# Shaping a minibinder against an ABC transporter ATP-binding protein

The target is the ATP-binding protein of a bacterial amino acid ABC transporter. The site is a surface of helices and loops, where exposed hydrophobic side chains lie among charged ones.

Target sequence: MLEVRGIGKQFGGVSALRDVSLECRKGEIRGLIGPNGAGKSSLINVISGVLTPDKGAVALDGRNVAGKGPEVAARAGIARTFQNLRLFANLSVAQNIEVALTSARALRPDAVRGFDLHAEMVAFSLIARSEDAARTLSYGDQRRLEILRALALGPSVLLLDEPAAGMNDVESAALAELIRGIRDRFGCAIIVIDHDLHFIMKLSERITVMDMGAVIAEGPVDAIRRDPKVIEIYLGSTP

Starting binder, 79 residues: SYEEAYSKLTDNEKDLVDRAVKRLKKDPSSIPLGLPLYVPGPDDDEDDYPDLYAFKKNGKWVIAVYDSKGKETELVVEL

Co-folded model of the target and the binder:
Amino acid sequence: MLEVRGIGKQFGGVSALRDVSLECRKGEIRGLIGPNGAGKSSLINVISGVLTPDKGAVALDGRNVAGKGPEVAARAGIARTFQNLRLFANLSVAQNIEVALTSARALRPDAVRGFDLHAEMVAFSLIARSEDAARTLSYGDQRRLEILRALALGPSVLLLDEPAAGMNDVESAALAELIRGIRDRFGCAIIVIDHDLHFIMKLSERITVMDMGAVIAEGPVDAIRRDPKVIEIYLGSTP
Amino acid sequence: SYEEAYSKLTDNEKDLVDRAVKRLKKDPSSIPLGLPLYVPGPDDDEDDYPDLYAFKKNGKWVIAVYDSKGKETELVVEL
């Protein structure tokens, strides 16, 4: 279980995060939404250890990992993708994944004991490209490879940063089914940021809404869809 | 070459790479393949700092450095 507890962060006196709390249980898909500048990227950066908060904690199964850097967070079981891809461009598809598996077998062996690389490459529609260099893949295939590599680290928490960006409706629907399949097969906690509200609302079980560095609403998708505060943020506030 | 790739790095990236190479040469078994190696330096801009990863290709160690926009630079390290 991931718990974010009272996280605060300032940059030069500007508050990027203001007493932010949320949780995500194993097997839960949680959407994180809000307008640009709401603090979503800063929050994911804090959770993954990329950004040190000024106050608060990030507890993974009761252990605080906040402020200890991305290597510690990764060893604890937090994996992420990035808005801009992080692939080893000159390694093959299979090699990108095998690098992660090698580390996970050393650092988190129980989490990856049953990991079937061939089966996952089939599930991710990457098996036909297994021996091709990652740089030769389409953008969509590179995104899927980045997700699969993060999954091969055996995470307790998977953070997906705008995974549907640049995708049409058919591609985003297929990605949503892939992410649900990950949840079903691996049981990890999944947090998804995306600007495509249709994608997030269809994928998520619960949604956390941020505005101006704070959580302004949290709940099941249907409640969030009807929340006047949320509607106001996305539609403007002229009565 | 290492020198060519290194020369293209910012001063902050060079510092990170130098620390990563020092760690790699001291204890290669400590390197978490495919996991982030870097923590921010003392003067970092937390929204714009590079990430580092290490892996092996063709029996050689490679350090991959990414800038804030996802641009990769690879450095082949001789032990």
């Amino acid at each position: 279980m991931l718990e974010v507890r009272g996280i605060g962060k300032q940059f030069g006196g500007v508050s990027a995060l203001r007493d932010v709390s949320l949780e995500c249980r194993k097997g839960e898909i949680r959407g994180l939404i809000g307008p640009n500048g709401a603090g979503k990227s800063s929050l994911i950066n804090v959770i993954s250890g990329v950004l040190t908060p000024d106050k608060g904690a990030v507890a993974l199964d009761g252990r605080n990992v906040a402020g200890k850097g991305p290597e510690v967070a990764a060893r604890a079981g937090i994996a992420r993708t990035f808005q801009n891809l992080r692939l080893f461009a000159n390694l093959s598809v299979a090699q990108n994944i095998e690098v992660a598996l090698t580390s996970a077998r050393a650092l988190r062996p129980d989490a990856v004991r049953g990991f079937d690389l061939h089966a996952e490459m089939v599930a991710f529609s990457l098996i036909a490209r297994s021996e091709d260099a990652a740089r030769t893949l389409s953008y969509g295939d590179q995104r899927r490879l980045e997700i699969l590599r993060a999954l091969a680290l055996g995470p307790s928490v998977l953070l997906l940063d705008e995974p549907a960006a640049g995708m049409n409706d058919v591609e985003s629907a297929a990605l949503a089914e892939l992410i649900r399949g990950i949840r079903d097969r691996f049981g990890c906690a999944i947090i998804v940021i995306d600007h495509d509200l249709h994608f997030i609302m269809k994928l998520s079980e619960r949604i956390t809404v941020m505005d101006m560095g704070a959580v302004i609403a949290e709940g099941p998708v249907d409640a969030i869809r009807r929340d006047p505060k949320v509607i106001e943020i996305y539609l403007g506030s002229t009565p | 070459s290492y020198e060519e790739a290194y020369s293209k790095l910012t001063d902050n990236e060079k510092d990170l790479v130098d620390r990563a190479v020092k760690r790699l040469k001291k204890d290669p078994s400590s390197i978490p393949l495919g996991l982030p190696l870097y923590v921010p330096g003392p003067d970092d801009d937390e929204d714009d700092y590079p990430d580092l990863y290490a892996f092996k290709k063709n029996g050689k160690w490679v350090i991959a450095v990414y800038d804030s926009k996802g641009k990769e630079t690879e450095l082949v390290v001789e032990l």

All structures and binding effects here come from computation rather than measurement. Each design mutates the template, meaning the best binder so far.

## The strands and the long loop

The first design combines Arg23Tyr, Phe55Met and Tyr66Leu. Arg23 forms a salt bridge with target Glu71, Phe55 rests on target Phe88, Leu91 and Val99, and Tyr66 lies against target Arg86 while hydrogen bonding to the Leu87 backbone. Modelling suggests far poorer binding. No reliable pose emerges, and the loss cannot be assigned to any one mutation.

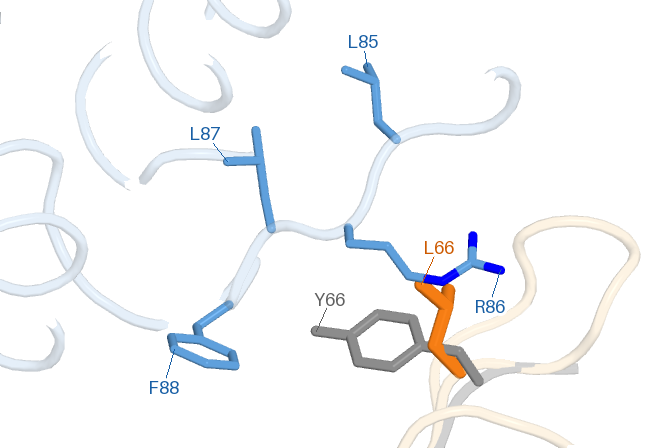
Tyr66Leu overlaid on the template's pose near target Arg86 and Leu87, with the old side chain gray, the new one orange and target residues blue. Throughout, dashed lines are the polar contacts of just the one model drawn; the text goes by what most predictions agree on, which may be fewer bonds.

Next come Glu46Pro, Lys69Asp and Glu72Tyr. Glu46 touches target Phe11, Lys69 grazes target Asn84, and Glu72 hydrogen bonds to the target's Ala89 backbone. Together they are predicted to make the binder far superior, and this becomes the template. Pro46 settles on target Val50 and Leu51, Tyr72 covers target Phe88 and Ala89, and Asp69 makes no lasting contact. Binder Val39 also reaches target Pro70. Replacing carboxylates with rings plausibly suits these nonpolar patches, though no mutation is isolated.

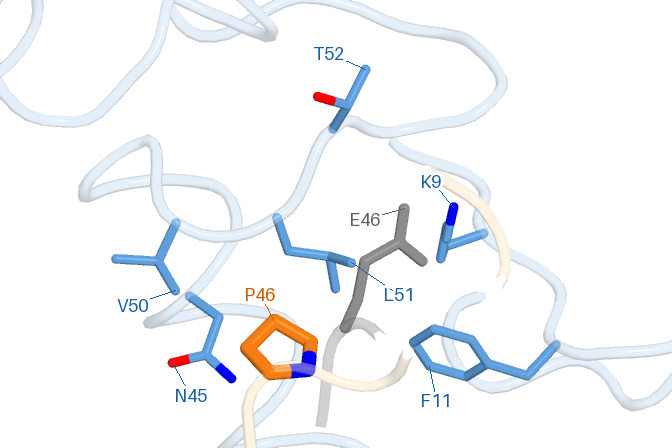
Glu46Pro with target Phe11, Val50 and Leu51.

Leu33Tyr alters a loop residue that leans on target Thr102 and makes a backbone hydrogen bond with Ser103. Given this mutation, the binder is predicted to bind better, so it is carried forward. Tyr33 keeps both interactions and extends to target Val99, perhaps burying more nonpolar surface.

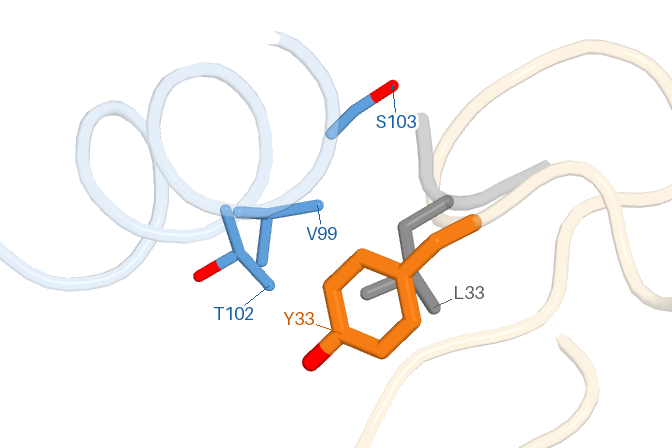
Leu33Tyr with target Val99, Thr102 and Ser103.

Leu35Asn, Tyr53Trp and Tyr72Phe arrive together. Leu35 contacts target Glu71, Ala74 and Leu153, while both tyrosines touch target Phe88. The combination is predicted to hinder binding severely. The binder adopts a different pose, with Asn35 hydrogen bonded to target Arg149, Trp53 spread across target Phe88, Val99 and Ser103, and Phe72 disengaged. Even an extensively packed tryptophan apparently cannot compensate for the rearrangement.

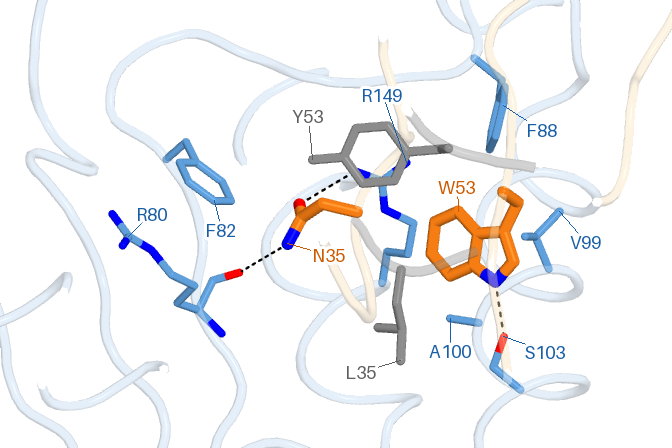
Tyr53Trp and Leu35Asn with target Phe82, Phe88, Val99, Ser103 and Arg149.

## The loop at target Glu71

Pro32Asn replaces a proline that sits against target Glu71. Versus the template, this variant is modelled as much the weaker binder. Asn32 hydrogen bonds to Glu71 and touches target Leu107, but binder Tyr72 loses target Phe88. Proline's constraint on the backbone may be worth more than an exposed hydrogen bond.

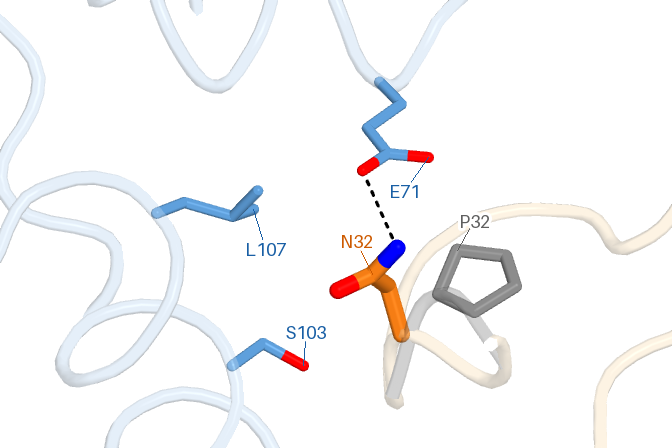
Pro32Asn with target Glu71, Ser103 and Leu107.

Pro32Gln puts a longer amide in place of the same proline. The change is expected to hurt binding badly. No convincing complex forms, consistent with a loop that relies on proline for its shape.

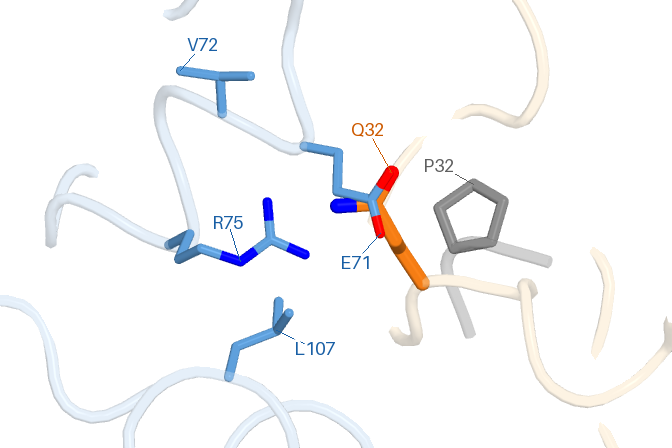
Pro32Gln overlaid on the template's pose near target Glu71, Arg75 and Leu107.

## Around target Arg86 and Phe88

Tyr53Arg changes a first-strand residue that packs against target Phe88. The calculations predict better binding, and this is the new template. Arg53 retains Phe88 and adds target Arg86, against which binder Asp51 now packs as well. It also brings positive charge near target Arg86 and Arg149, so the contacts do not fully explain the gain. Arginine can stack on aromatic rings, and Asp51 may offset some repulsion.

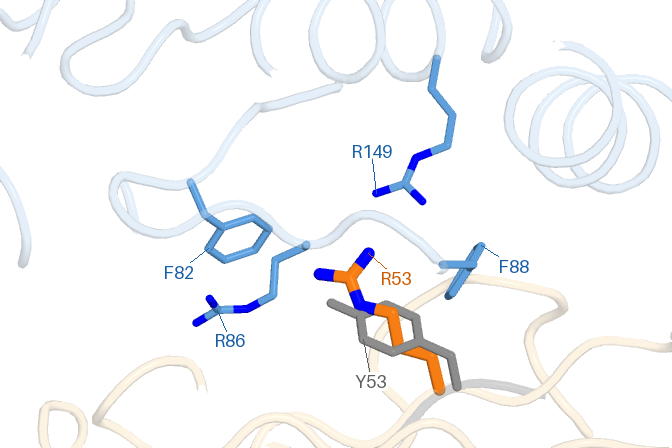
Tyr53Arg with target Arg86, Phe88 and Arg149.

Ala64Gln enlarges a second-strand residue that also touches target Phe88. In computed binding, it leaves the binder far inferior to the template. The pose changes and Gln64 finds no stable partner, suggesting that there is little room above Phe88.

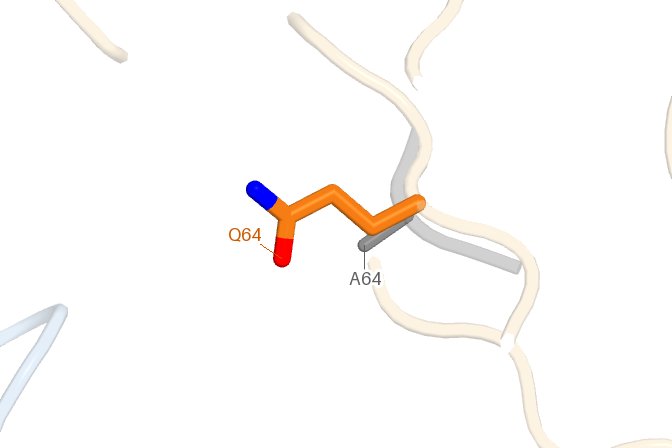
Ala64Gln, with the old binder overlaid on the new pose and no target residue near enough to draw.

The next design carries Pro36Val, Asp51Glu and Arg53Phe. Pro36 lies on target Pro70, Asp51 makes a salt bridge with target Arg86, and Arg53 touches target Arg86 and Phe88. With these mutations the binder is expected to bind far worse. It has no dependable pose. Glutamate preserves the charge but alters its reach, although either of the other mutations could be responsible.

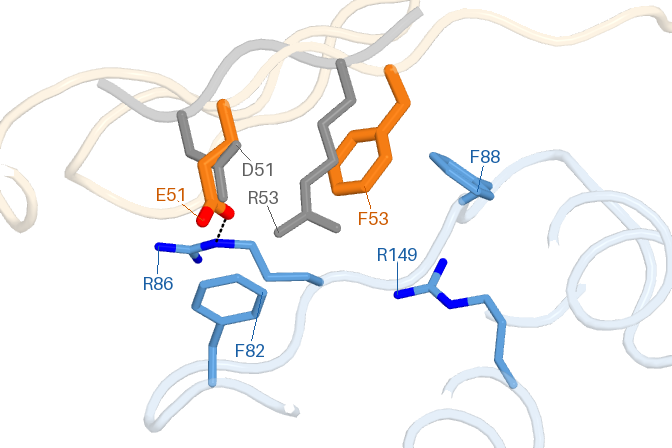
Arg53Phe and Asp51Glu with target Arg86, Phe88 and Arg149.

## The loop near target Val50 and the flanking contacts

Pro40Met replaces a residue that only brushes target Val50. For this binder, it is predicted to be roughly neutral, and the template stays. Met40 packs against target Val50 and Leu51 and makes a backbone-to-backbone hydrogen bond with Val50. Binder Val39 loses Val50, however, so one contact may simply replace another.

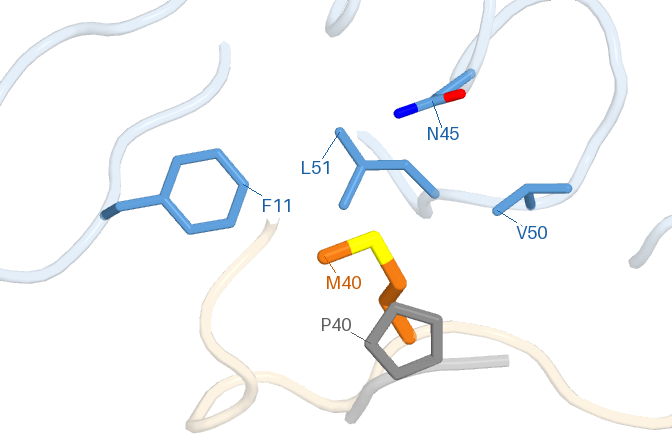
Pro40Met with target Val50 and Leu51.

Pro32Leu, Pro46Asn and Tyr72His follow. In the template, Pro32 meets target Glu71, Pro46 now rests on target Phe11, and Tyr72 spans target Phe88 and Ala89. This variant is predicted to be a far weaker binder. The pose shifts: Leu32 adds target Leu107, but Asn46 scarcely reaches Phe11 and His72 keeps only Ala89. Binder Lys57 also loses its hydrogen bond to the target's Asn90 backbone. Looser loops and poorer cover of Phe88 could both contribute.

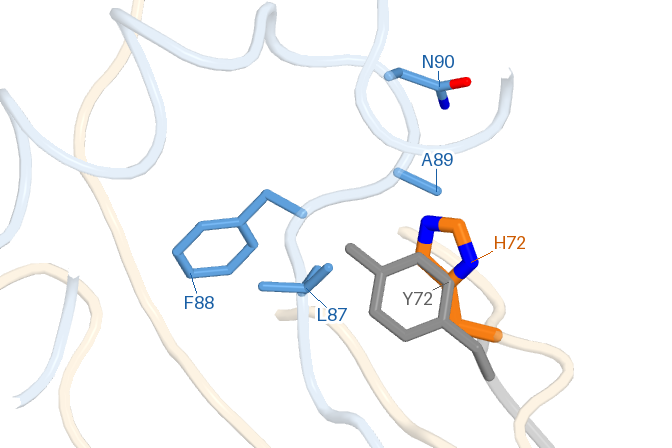
Tyr72His with target Phe88, Ala89 and Asn90.

## The hydrophobic patch at target Phe88, Leu91 and Val99

Phe55Pro removes the ring that bridges target Phe88, Leu91 and Val99. The change is computed to hurt binding greatly, and no credible pose remains. Proline cannot fill that space and lacks the backbone NH used in strand pairing, so both packing and fold may suffer.

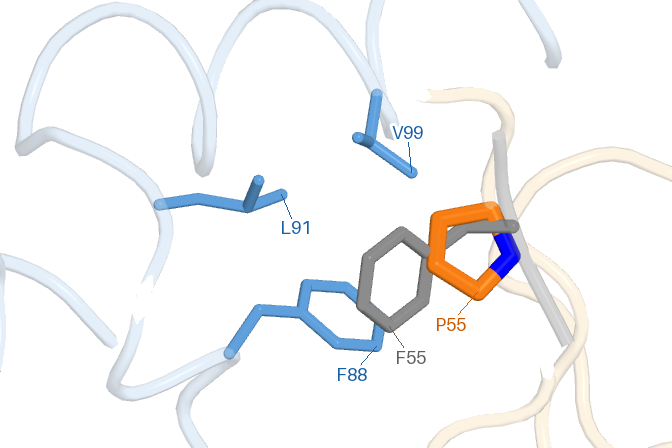
Phe55Pro with target Phe88, Leu91 and Val99.

Another design joins Pro36Ala, Asp51Gln and Phe55Trp, at the contacts with target Pro70, Arg86 and the Phe88 patch, respectively. Modelling suggests much poorer binding, without a well-defined complex. Glutamine cannot form the salt bridge, alanine frees the loop, and tryptophan may crowd the patch, but their effects cannot be separated.

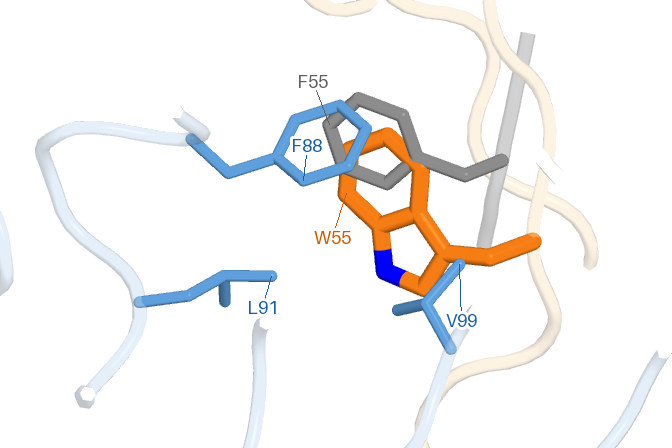
Phe55Trp with target Phe88, Leu91 and Val99.

## The loop and strand at the edges of the patch

Leu35Ile swaps isomers at a position that now touches target Glu71. It is expected to make the binder markedly inferior. The pose shifts, Ile35 holds no steady contact, and binder Val39 leaves target Val50. Branching next to the backbone may disturb the loop, so hydrophobicity alone seems insufficient here.

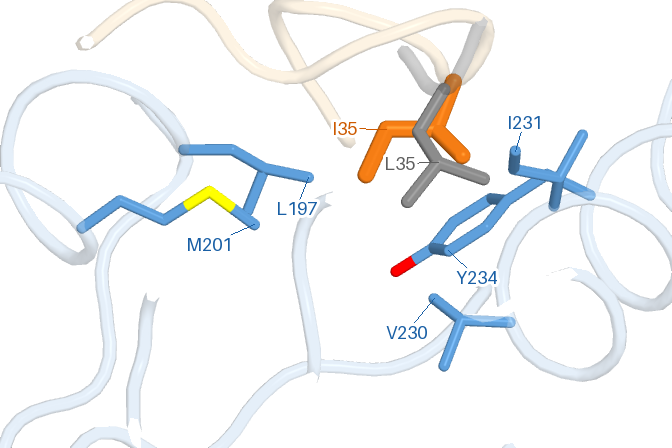
Leu35Ile, with the old binder overlaid on the new pose, near target Leu197, Met201 and Tyr234.

Tyr72Ile takes away the ring lying on target Phe88 and Ala89. The binder is predicted to bind far worse, and no pose is assigned with confidence. This single mutation argues that tyrosine itself matters, perhaps for its reach and flat face, in keeping with the designs containing phenylalanine or histidine here.

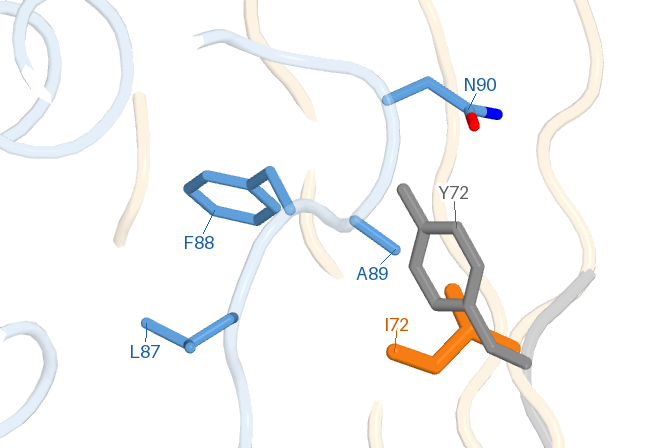
Tyr72Ile overlaid on the template's pose near target Phe88 and Ala89.

Tyr33Leu restores the original residue where tyrosine contacts target Val99, Thr102 and Ser103. It is predicted to be about neutral, so Tyr33 stays. Leu33 gives up Val99 but keeps Thr102 and the backbone hydrogen bond, while binder Leu35 regains target Ala74. Tyrosine's earlier advantage may therefore depend on its surroundings, which now include Arg53.

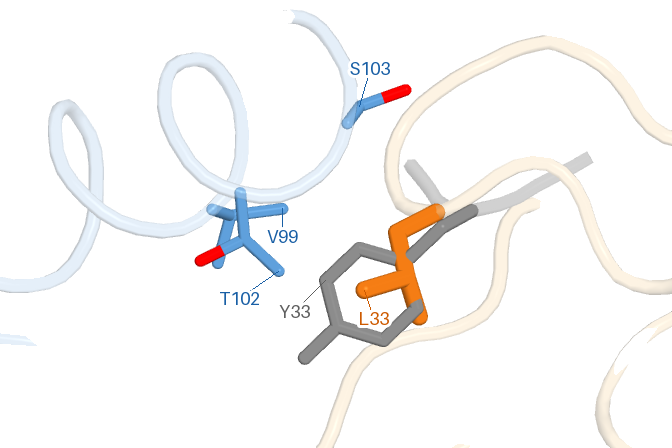
Tyr33Leu with target Val99, Thr102 and Ser103.

Asp44Phe, Asp51Phe and Tyr72His change, respectively, a glancing contact with target Phe11, the salt bridge to target Arg86, and the ring on target Phe88. Versus the template, this is modelled as a much weaker binder. No trustworthy pose appears. Losing the salt bridge and the tyrosine together is a plausible cause, though Phe44 is not cleared.

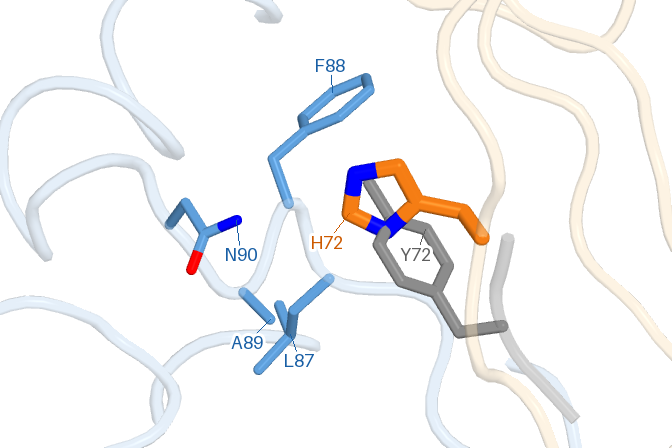
Tyr72His with target Leu87, Phe88 and Ala89.

## What the target wants

The best design carries Leu33Tyr, Glu46Pro, Tyr53Arg, Lys69Asp and Glu72Tyr. It is predicted to bind far better than the starting binder, with a confidently modelled interface.

Final sequence: SYEEAYSKLTDNEKDLVDRAVKRLKKDPSSIPYGLPLYVPGPDDDPDDYPDLRAFKKNGKWVIAVYDSDGKYTELVVEL

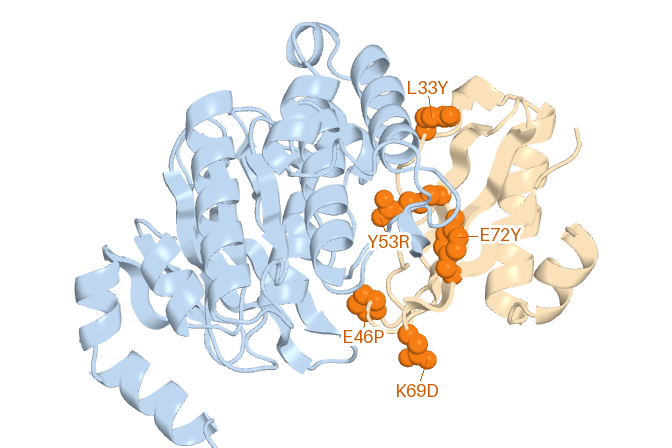
The final complex, with the target pale blue, the binder pale orange and side chains that differ from the start as orange spheres.

The predictions favor surrounding target Phe88 with phenylalanine at binder position 55, tyrosine at 72, arginine at 53 and a small alanine at 64. Beside these, binder Asp51 pairs with target Arg86, Tyr66 hydrogen bonds to the target backbone, and Lys57 and Glu74 hold target Asn90, although none of these is tested alone.

In the long loop, they favor Pro32 and Leu35 against target Glu71. Pro36 on target Pro70 and Pro46 on target Phe11 are supported only by combined mutations. Position 33 accepts tyrosine or leucine, and position 40 proline or methionine.

The changes to avoid are replacing Pro32, branching position 35 next to the backbone, enlarging Ala64, putting proline at 55 and stripping the ring from 72. New contacts that come with a displaced binder do not improve predicted binding in these designs.